# Mutating a minibinder against a chemotaxis protein methyltransferase

Our target was a chemotaxis protein methyltransferase from Gammaproteobacteria.

Target sequence: MSDSKGYEAFSEFLERHSGIALGPNKQYLVSSRLRSILRDTGVEDLGELLKLVERDVRGTLRSQIVDAMTTNETLWFRDTHPFEILRDRLLPEFVDSKVRQPLRIWSAACSTGQEPYSISMIIDQFKQRRPGALNGEKIIATDISSRVLADARAGEYAMLALGRGLDTQQLKQYFDQTSDGRWRVKQPIASRVEFRPLNLLESYSLLGQFHFVFCRNVLIYFSGDLKRQILLKIHQCLHPGGYLIVGASEAVNGLNDYFEMVHCRPGIIYRKR

Starting binder: REIPDPVLKMFFIARRFYRLAERGLLSDDNDDFAYILRRYRDLRRRNRDNRRYREFFEEFDFLIREARRR

Backbone model:
């Protein structure tokens, strides 16, 4: 009949096994994330997929589906405004403050690397406009998934993935074509980024201190208590006067003693008190 | 170094598809979606034997089918 029933059943299944609550009209997202699983199992829709899951007594297919859906989907320059704020406010402010330490940025839950590489591209453009303004800058990019980090380190993307947020000039400037029709981030961009595994619920002590922390589109998956614990640990990893950037639909609530809301036109960021 | 014309067309098609998806406009009633599908079909027909483009065609064919199942 309609695939709507299959989507509803899948949404309930996913929430039960992952805590992710999908909204209406996300069939496209789910199909995109499950493409290889649907191909490998040979089923055409989510309802049939769920029937296979019920028959898989070892739970292997269930785990594959949950893993595919819990990996953060990223796109280049996601939500636009945080990268404009980085370019137009945060980088100029850092340089003008004459801090002697090299700029350190943390991209938390970086997935396949689009966020840290987008940050690196913004830094590259900034350095072209202000030669010599930054030296030794580094982006630490973390995710819980070692597999996702291996993909991020390779920095190779299919053309379809590049179409999510890049323009033609960025493609020409920052990527090289590979022999198999994919695209690899150029070395000057990739060299600023160091990828490390990290569970946000564990210790951050080995990461060091940061001037900016991007923790975007991941906090929505945590309970209020866990979200608070994560935000307080991020606070400890920020240099005095450092900034936290969260997702466009996320907020830092109940931590006014630790973070000051800073209104940017448009967008909001948070300064360490 | 110049980007081949079919690659530029694939990139254009991908960008326009995702912009429509973000706006909830992946519908046969939408003229922009129909235009993108026509451009894609022509591109695929002219380039279907090029192994370098196979991954894009397979991925995009799948996305089109899922967008139309509603």
């Amino acid at each position: 009949m309609s695939d709507s029933k299959g989507y509803e059943a899948f949404s309930e299944f996913l929430e039960r096994h992952s805590g992710i609550a999908l909204g209406p009209n996300k069939q496209y997202l789910v199909s995109s994330r499950l493409r290889s699983i649907l191909r490998d199992t040979g089923v055409e829709d989510l309802g049939e997929l769920l029937k296979l899951v019920e028959r898989d007594v070892r739970g292997t297919l269930r785990s594959q589906i949950v893993d595919a859906m819990t990996t953060n989907e990223t796109l280049w320059f996601r939500d636009t405004h945080p990268f404009e704020i980085l370019r137009d406010r945060l980088l100029p402010e850092f340089v003008d403050s004459k801090v002697r330490q090299p700029l350190r940025i943390w991209s938390a839950a970086c997935s396949t690397g689009q966020e840290p590489y987008s940050i690196s591209m913004i830094i590259d453009q900034f350095k072209q406009r202000r030669p010599g303004a930054l030296n030794g800058e580094k982006i630490i990019a973390t995710d819980i998934s070692s597999r996702v980090l291996a993909d991020a380190r390779a920095g190779e993307y299919a053309m379809l993935a590049l179409g999510r947020g890049l323009d033609t000039q960025q493609l020409k400037q920052y990527f090289d074509q590979t022999s198999d029709g994919r695209w690899r981030v150029k070395q000057p961009i990739a060299s600023r980024v160091e990828f490390r595994p990290l569970n946000l619920l564990e210790s951050y002590s080995l990461l060091g201190q940061f001037h900016f922390v991007f923790c975007r589109n991941v906090l929505i998956y945590f309970s209020g208590d866990l979200k608070r614990q994560i935000l307080l640990k991020i606070h400890q990893c920020l240099h005095p006067g450092g900034y936290l950037i969260v997702g466009a639909s996320e907020a830092v609530n109940g931590l006014n003693d630790y973070f000051e809301m800073v209104h940017c036109r448009p967008g909001i960021i948070y300064r360490k008190r | 170094r110049e980007i081949p014309d079919p690659v530029l067309k694939m990139f254009f098609i991908a960008r326009r598809f995702y912009r429509l998806a973000e706006r909830g406009l992946l519908s046969d009633d939408n003229d922009d979606f129909a235009y993108i599908l026509r451009r894609y079909r022509d591109l695929r027909r002219r380039n279907r034997d090029n192994r370098r483009y196979r991954e894009f065609f397979e991925e995009f064919d799948f996305l089109i089918r899922e967008a139309r199942r509603r």

Every structure and effect described here was computed, and none was confirmed by experiment.

## F17Y/F60M/R69D

We began with F17->Y/F60->M/R69->D. In the binder's third helix, F60 rested against target L160, while R69, like F17 in the first helix, had no lasting contact with the target.

The combination was predicted to be advantageous and became the parent sequence. M60 only grazed L160, and neither Y17 nor D69 found a steady partner. These contacts do not explain the gain, and we cannot credit any one mutation.

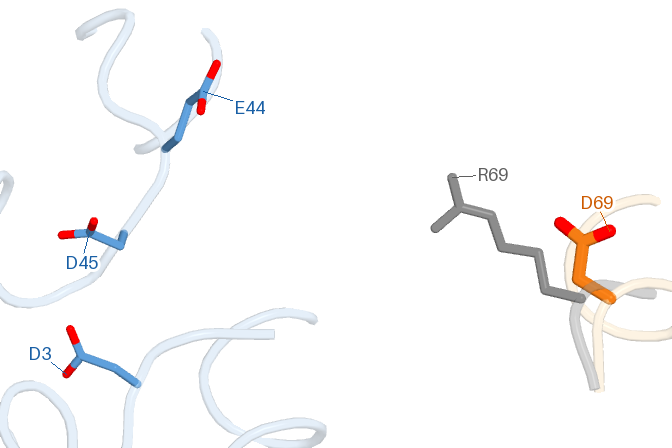
R69->D near target D3, E44 and D45, with the old side chain gray, the new one orange and target residues blue. Here and below, any dashes link polar atoms that lie close in one sampled model; the text follows the consensus of the predictions, so the two can differ.

## F56N

Next came F56->N alone. This phenylalanine in the binder's third helix lay against target M159 and L160.

The mutation was predicted to be severely damaging. The variant had no reliable binding pose, so we could not read its contacts. Methionine and leucine offer a greasy surface, which a small polar amide probably covers poorly.

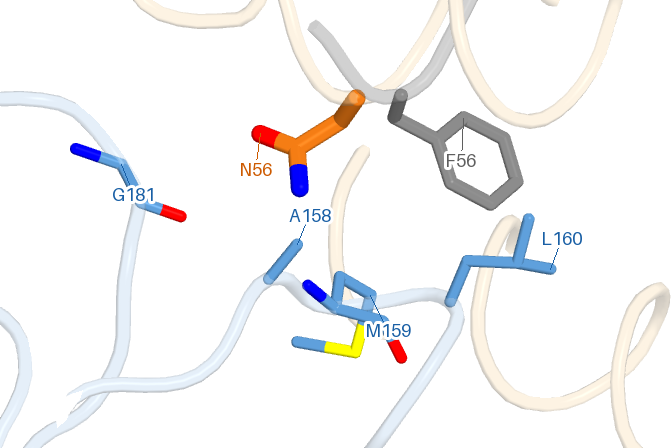
F56->N, laid onto the parent's pose, with target A158, M159, L160 and G181.

## I3V/F11Y

I3->V/F11->Y altered two hydrophobic contacts. Binder I3, in the opening loop, touched target L171, K172 and W183. Binder F11, in the first helix, nestled among target M159, L162, G163, L166, D167, T168 and L171.

The pair was predicted to destabilize the complex greatly, and its placement became uncertain. Valine has less reach than isoleucine, and tyrosine brings a hydroxyl that is costly to bury without a partner. Either could have been responsible.

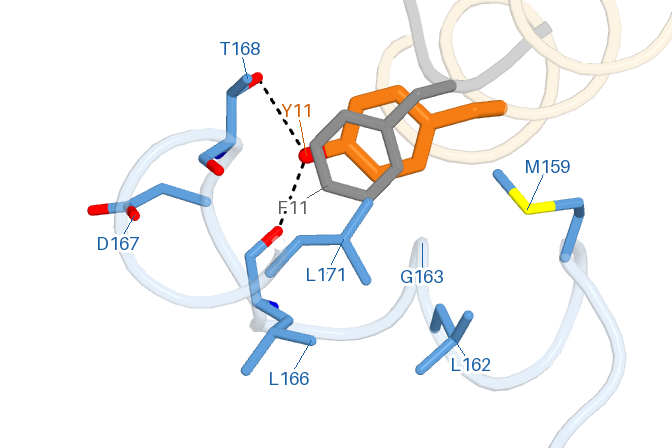
F11->Y among target M159, L162, G163, L166, D167, T168 and L171.

## F11W/F62L

With F11->W/F62->L, we stayed at that pocket between target M159 and L171. The other binder residue, F62 in the third helix, only brushed target R35.

This variant was predicted to be damaging, and no dependable pose emerged. Tryptophan may be too bulky for a site that accommodates phenylalanine, although the mutation at position 62 could also have contributed.

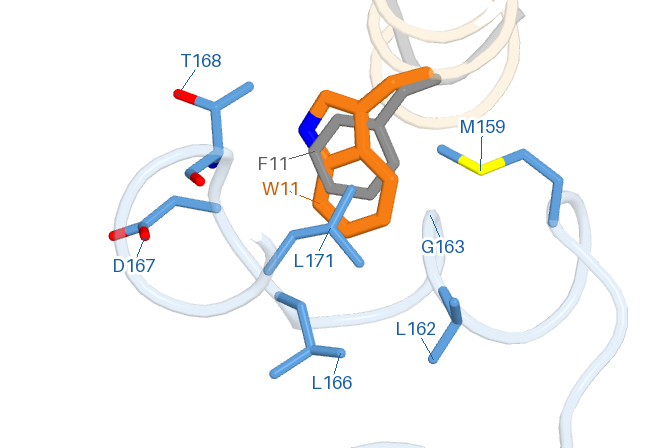
F11->W with target M159, L162, G163, L166, D167, T168 and L171.

## F11Q/L63N

F11->Q/L63->N put amides in place of the binder's pocket-filling phenylalanine and a third-helix leucine that leaned on target L160.

Here the predicted damage was severe, again with no trustworthy pose. Both mutations presumably gave up hydrophobic burial. Taken together, the substitutions at position 11 suggest a need for phenylalanine's size and nonpolar character, though none was tested alone.

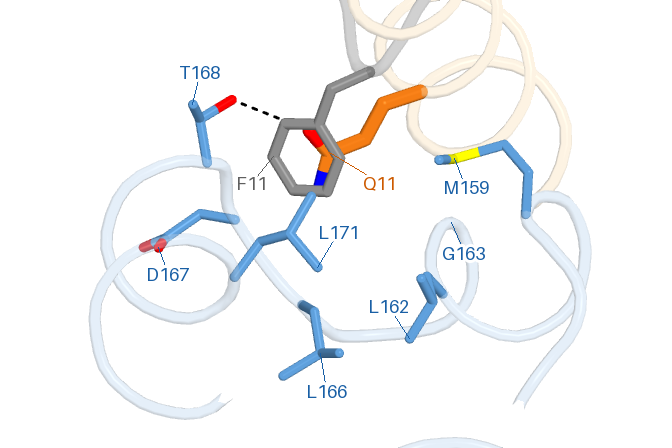
F11->Q surrounded by target M159, L162, G163, L166, D167, T168 and L171.

## R15W/E55Y/E59R

Now consider the charged residues changed by R15->W/E55->Y/E59->R. In the binder's first helix, R15 lay along target G163 and D167 and hydrogen-bonded to the backbone of L166. In its third helix, E55 formed a salt bridge with target R182, and E59 touched target L160.

The trio was predicted to destabilize the complex sharply. It could not be placed with confidence. Tyrosine cannot form the salt bridge, and tryptophan is unlikely to reproduce arginine's reach to the backbone, but the charge reversal at position 59 may have mattered too.

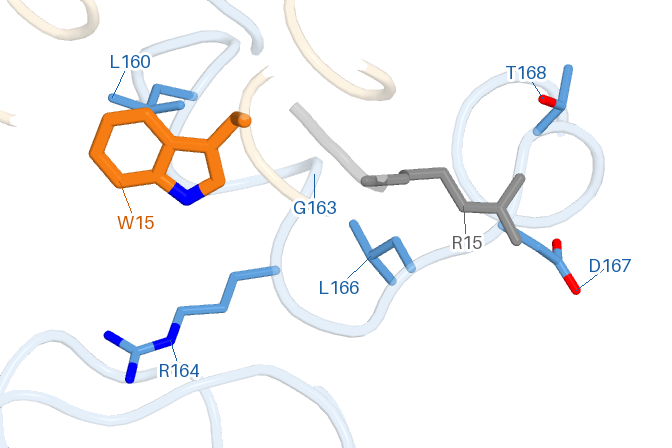
R15->W, laid onto the parent's pose, with target L160, G163, R164, L166, D167 and T168.

## M10N/E59R

In M10->N/E59->R, the same reversal came with a different partner. Binder M10, in the first helix, made a glancing contact with target M159, and binder E59 sat against target L160.

This pair was also predicted to be severely damaging, leaving the pose unresolved. Because it shared E59->R with the previous variant, arginine there is suspect. Still, a polar asparagine beside M159, with its weak preference for helices, is another plausible cause.

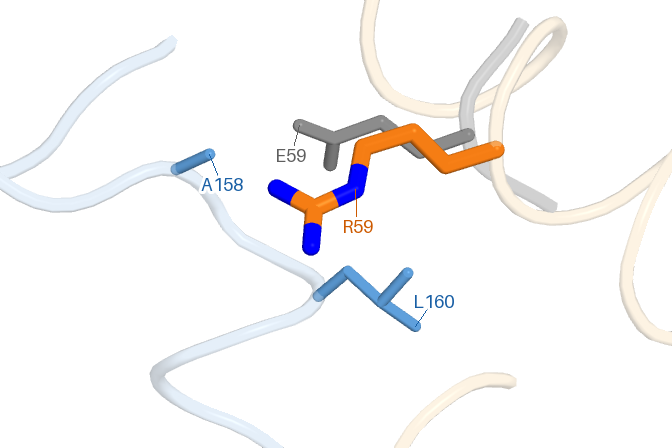
E59->R beside target A158 and L160.

## F56V

F56->V returned to the binder ring that covered target M159 and L160, this time with a nonpolar replacement.

A large destabilization of the complex was predicted, with no convincing pose. So hydrophobicity alone did not appear sufficient. Valine and asparagine are both much smaller than phenylalanine and less comfortable in a helix, and lost coverage or a weakened helix would fit both results.

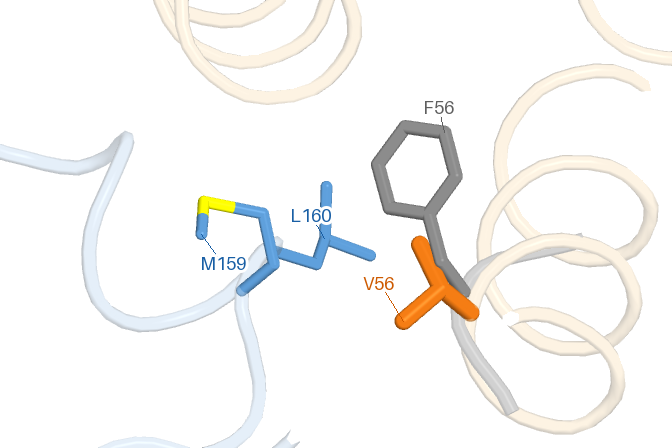
F56->V, laid onto the parent's pose, with target M159 and L160.

## A14V/F56P/E66H

A14->V/F56->P/E66->H involved both contacting helices of the binder. A14, in the first, sat against target L160. In the third, F56 covered target M159 and L160, and E66 skimmed target R35.

The variant was predicted to be highly damaging and had no credible pose. Proline removes the ring and disrupts helical hydrogen bonding, making it the likeliest cause. We therefore learned little about the other two mutations.

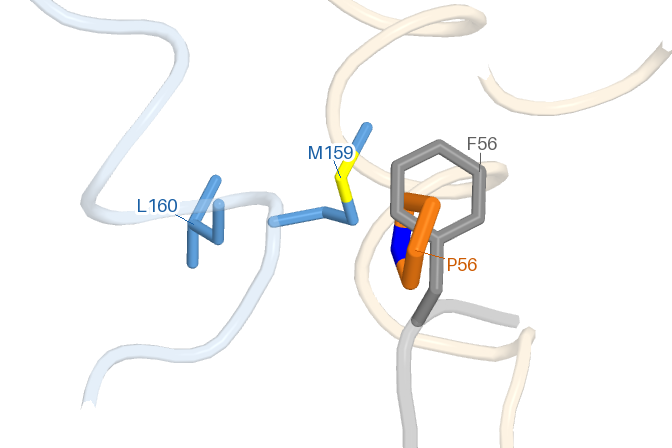
F56->P next to target M159 and L160.

## I3L/R52L

I3->L/R52->L introduced leucines at two edges of the interface. Binder I3 touched target L171, K172 and W183, while binder R52, in the third helix, now lay against the target's D180 and G181 loop.

These mutations were predicted to stabilize the complex, and both entered the parent sequence. Each leucine kept its predecessor's partners, and binder E55 gained a contact with target A158. Leucine may fit better against W183, or lie more easily on the loop than a long, flexible arginine, but their contributions could not be separated.

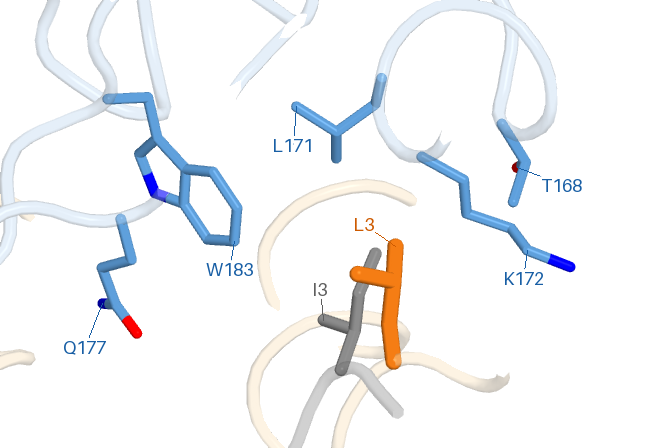
I3->L with target T168, L171, K172, Q177 and W183.

## M10Y

With M10->Y, we had a single mutation at the binder methionine that lightly touched target M159.

It was predicted to be damaging. The tyrosine made the same marginal contact, so the contacts offer no explanation. Perhaps flexible, nonpolar methionine suits this spot better than either a rigid ring or the asparagine seen earlier.

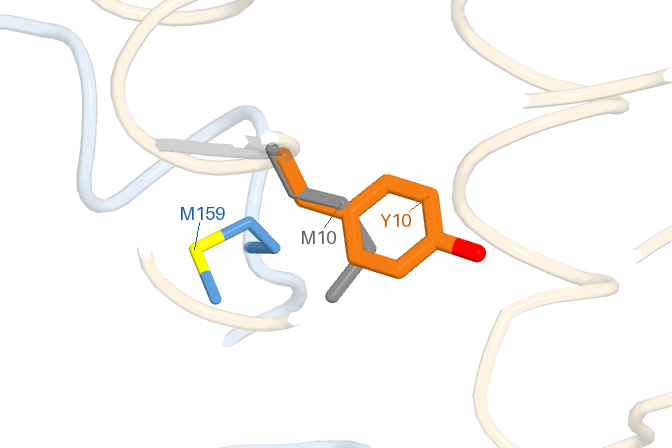
M10->Y beside target M159.

## Y18H

Y18->H exchanged one ring for a smaller one in the binder's first helix, where the tyrosine had rested on target L160 and R164.

This mutation was predicted to be advantageous and joined the parent sequence. Histidine retained those partners, reached target G163 and formed a hydrogen bond to the backbone of L160. One turn along the helix, binder E22 gained a salt bridge with target R164. The compact ring probably allowed a closer fit while placing a nitrogen where the backbone could use it.

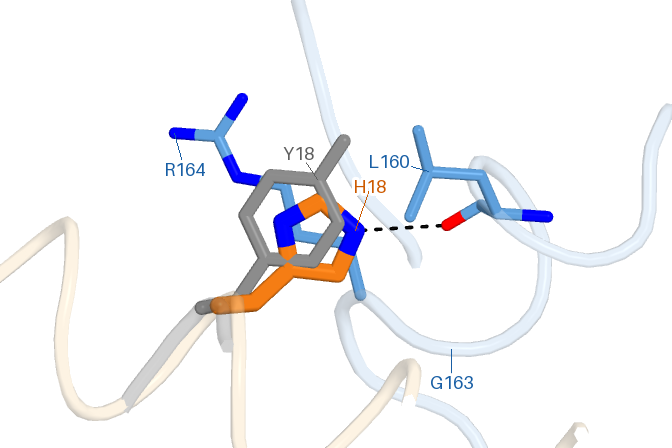
Y18->H with target L160, G163 and R164.

## R23A

R23->A removed a charge from the binder's first helix, at a position without a persistent target contact.

The mutation was predicted to be tolerated, with essentially no change, and we kept the parent sequence. Alanine made no steady contact either, consistent with a position outside the interface.

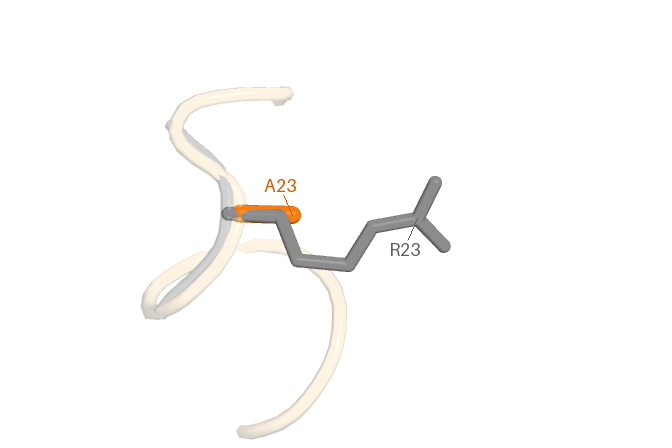
R23->A, with no target residue close enough to be drawn.

## L3D/H18Q

L3->D/H18->Q revisited two inherited mutations. Binder L3 lay against target L171, K172 and W183, while binder H18 touched target L160, G163 and R164 and hydrogen-bonded to the L160 backbone.

The pair was predicted to destabilize the complex. Aspartate lost the leucine's contacts, and glutamine kept the hydrogen bond but no longer packed against L160. Elsewhere, binder L8, A14 and M60 picked up target K172, M159 and L160, respectively, while binder F11 lost target G163 and binder L63 lost target L160.

A charge on the hydrophobic patch seems a likely liability, though losing the histidine ring may have added to the cost.

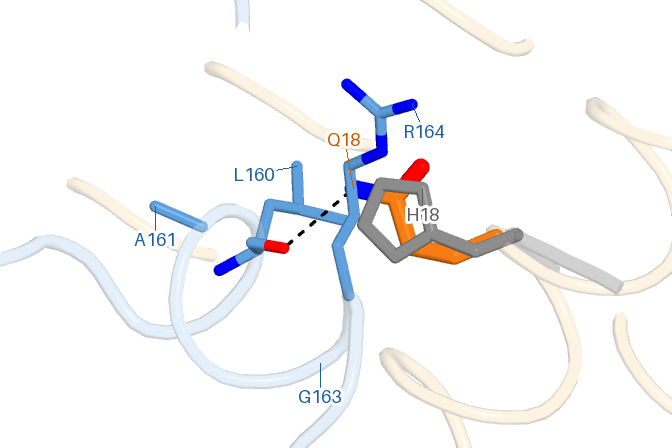
H18->Q with target L160, A161, G163 and R164.

## D28E

D28->E lengthened an acidic side chain in a binder loop that had no steady hold on the target at this position.

It was predicted to be neutral and was not carried forward. Glutamate also found no partner, so the extra length presumably had nothing to act on.

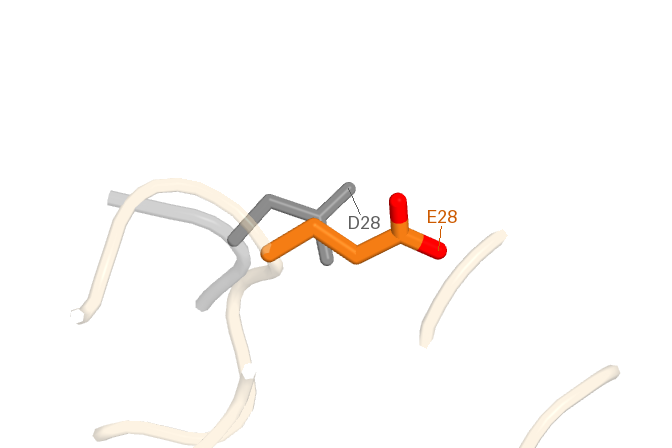
D28->E, with no target residue near enough to appear.

## M10A/Y17R/F57Y

Then came M10->A/Y17->R/F57->Y. In the current parent sequence, binder M10 rested on target M159, binder Y17 grazed target L160, and F57, in the binder's third helix, had no regular target contact.

Severe damage was predicted, and the pose became unreliable. Alanine may have left M159 uncovered, in keeping with a preference for methionine at position 10. The other mutations could equally have disturbed the binder's own packing.

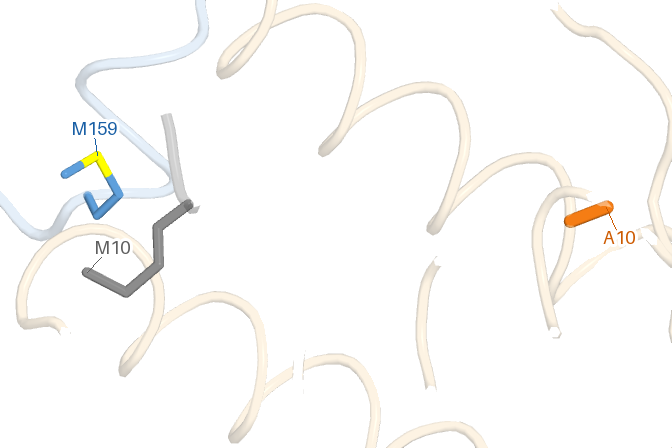
M10->A, laid onto the parent's pose, with target M159.

## L52H/E59M/L63F

L52->H/E59->M/L63->F changed the binder's third helix. L52 touched target G181, E59 was only loosely against target A158 and L160, and L63 rested on target L160.

The variant was predicted to destabilize the complex strongly. Yet H52 moved from G181 to target S179 and hydrogen-bonded to its backbone, M59 settled onto A158 and L160, and F63 kept L160, which binder M60 now also touched. These contacts do not account for the loss. Notice that added contacts did not guarantee a better prediction.

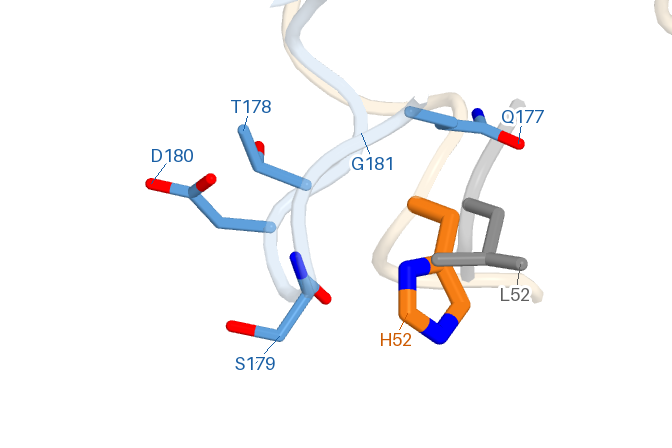
L52->H with target Q177, T178, S179, D180 and G181.

## The resulting design

The best design carried I3->L/F17->Y/Y18->H/R52->L/F60->M/R69->D. It was predicted to form a far more stable complex than the starting binder, with a confidently modelled interface.

Final binder: RELPDPVLKMFFIARRYHRLAERGLLSDDNDDFAYILRRYRDLRRRNRDNRLYREFFEEMDFLIREARDR

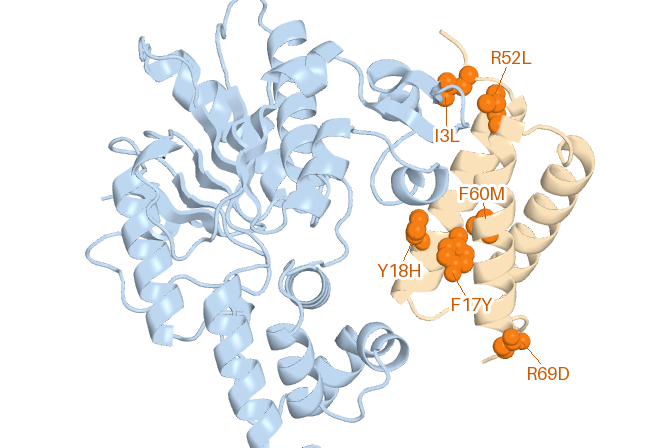
The final complex, with the target pale blue, the binder pale orange and side chains that differ from the start as orange spheres.

So what does this target want? The predictions favor hydrophobic coverage around its M159 and L160, supplied by binder M10, A14, F56 and L63, with F11 in the neighboring pocket. The clearest evidence was for a large nonpolar side chain at position 56. Phenylalanine at 11 and methionine at 10 also appeared worth keeping. Toward the edges, the favored design had L3 and V7 against target W183, and L52 against target G181.

Around that center, the predictions favor well-placed polar groups: a compact histidine at binder position 18 bonding to the target's L160 backbone, binder R15 bonding to the target's L166 backbone, and binder E22 and E55 pairing with target R164 and R182. Of these, only the histidine was tested by a single mutation.

They argue against shrinking F56 or putting tyrosine at position 10. Less certainly, since these mutations came in groups, they discourage polar or bulkier residues at 11, aspartate at 3 and arginine at 59. The mutations at binder positions 23 and 28, away from the target, made little predicted difference.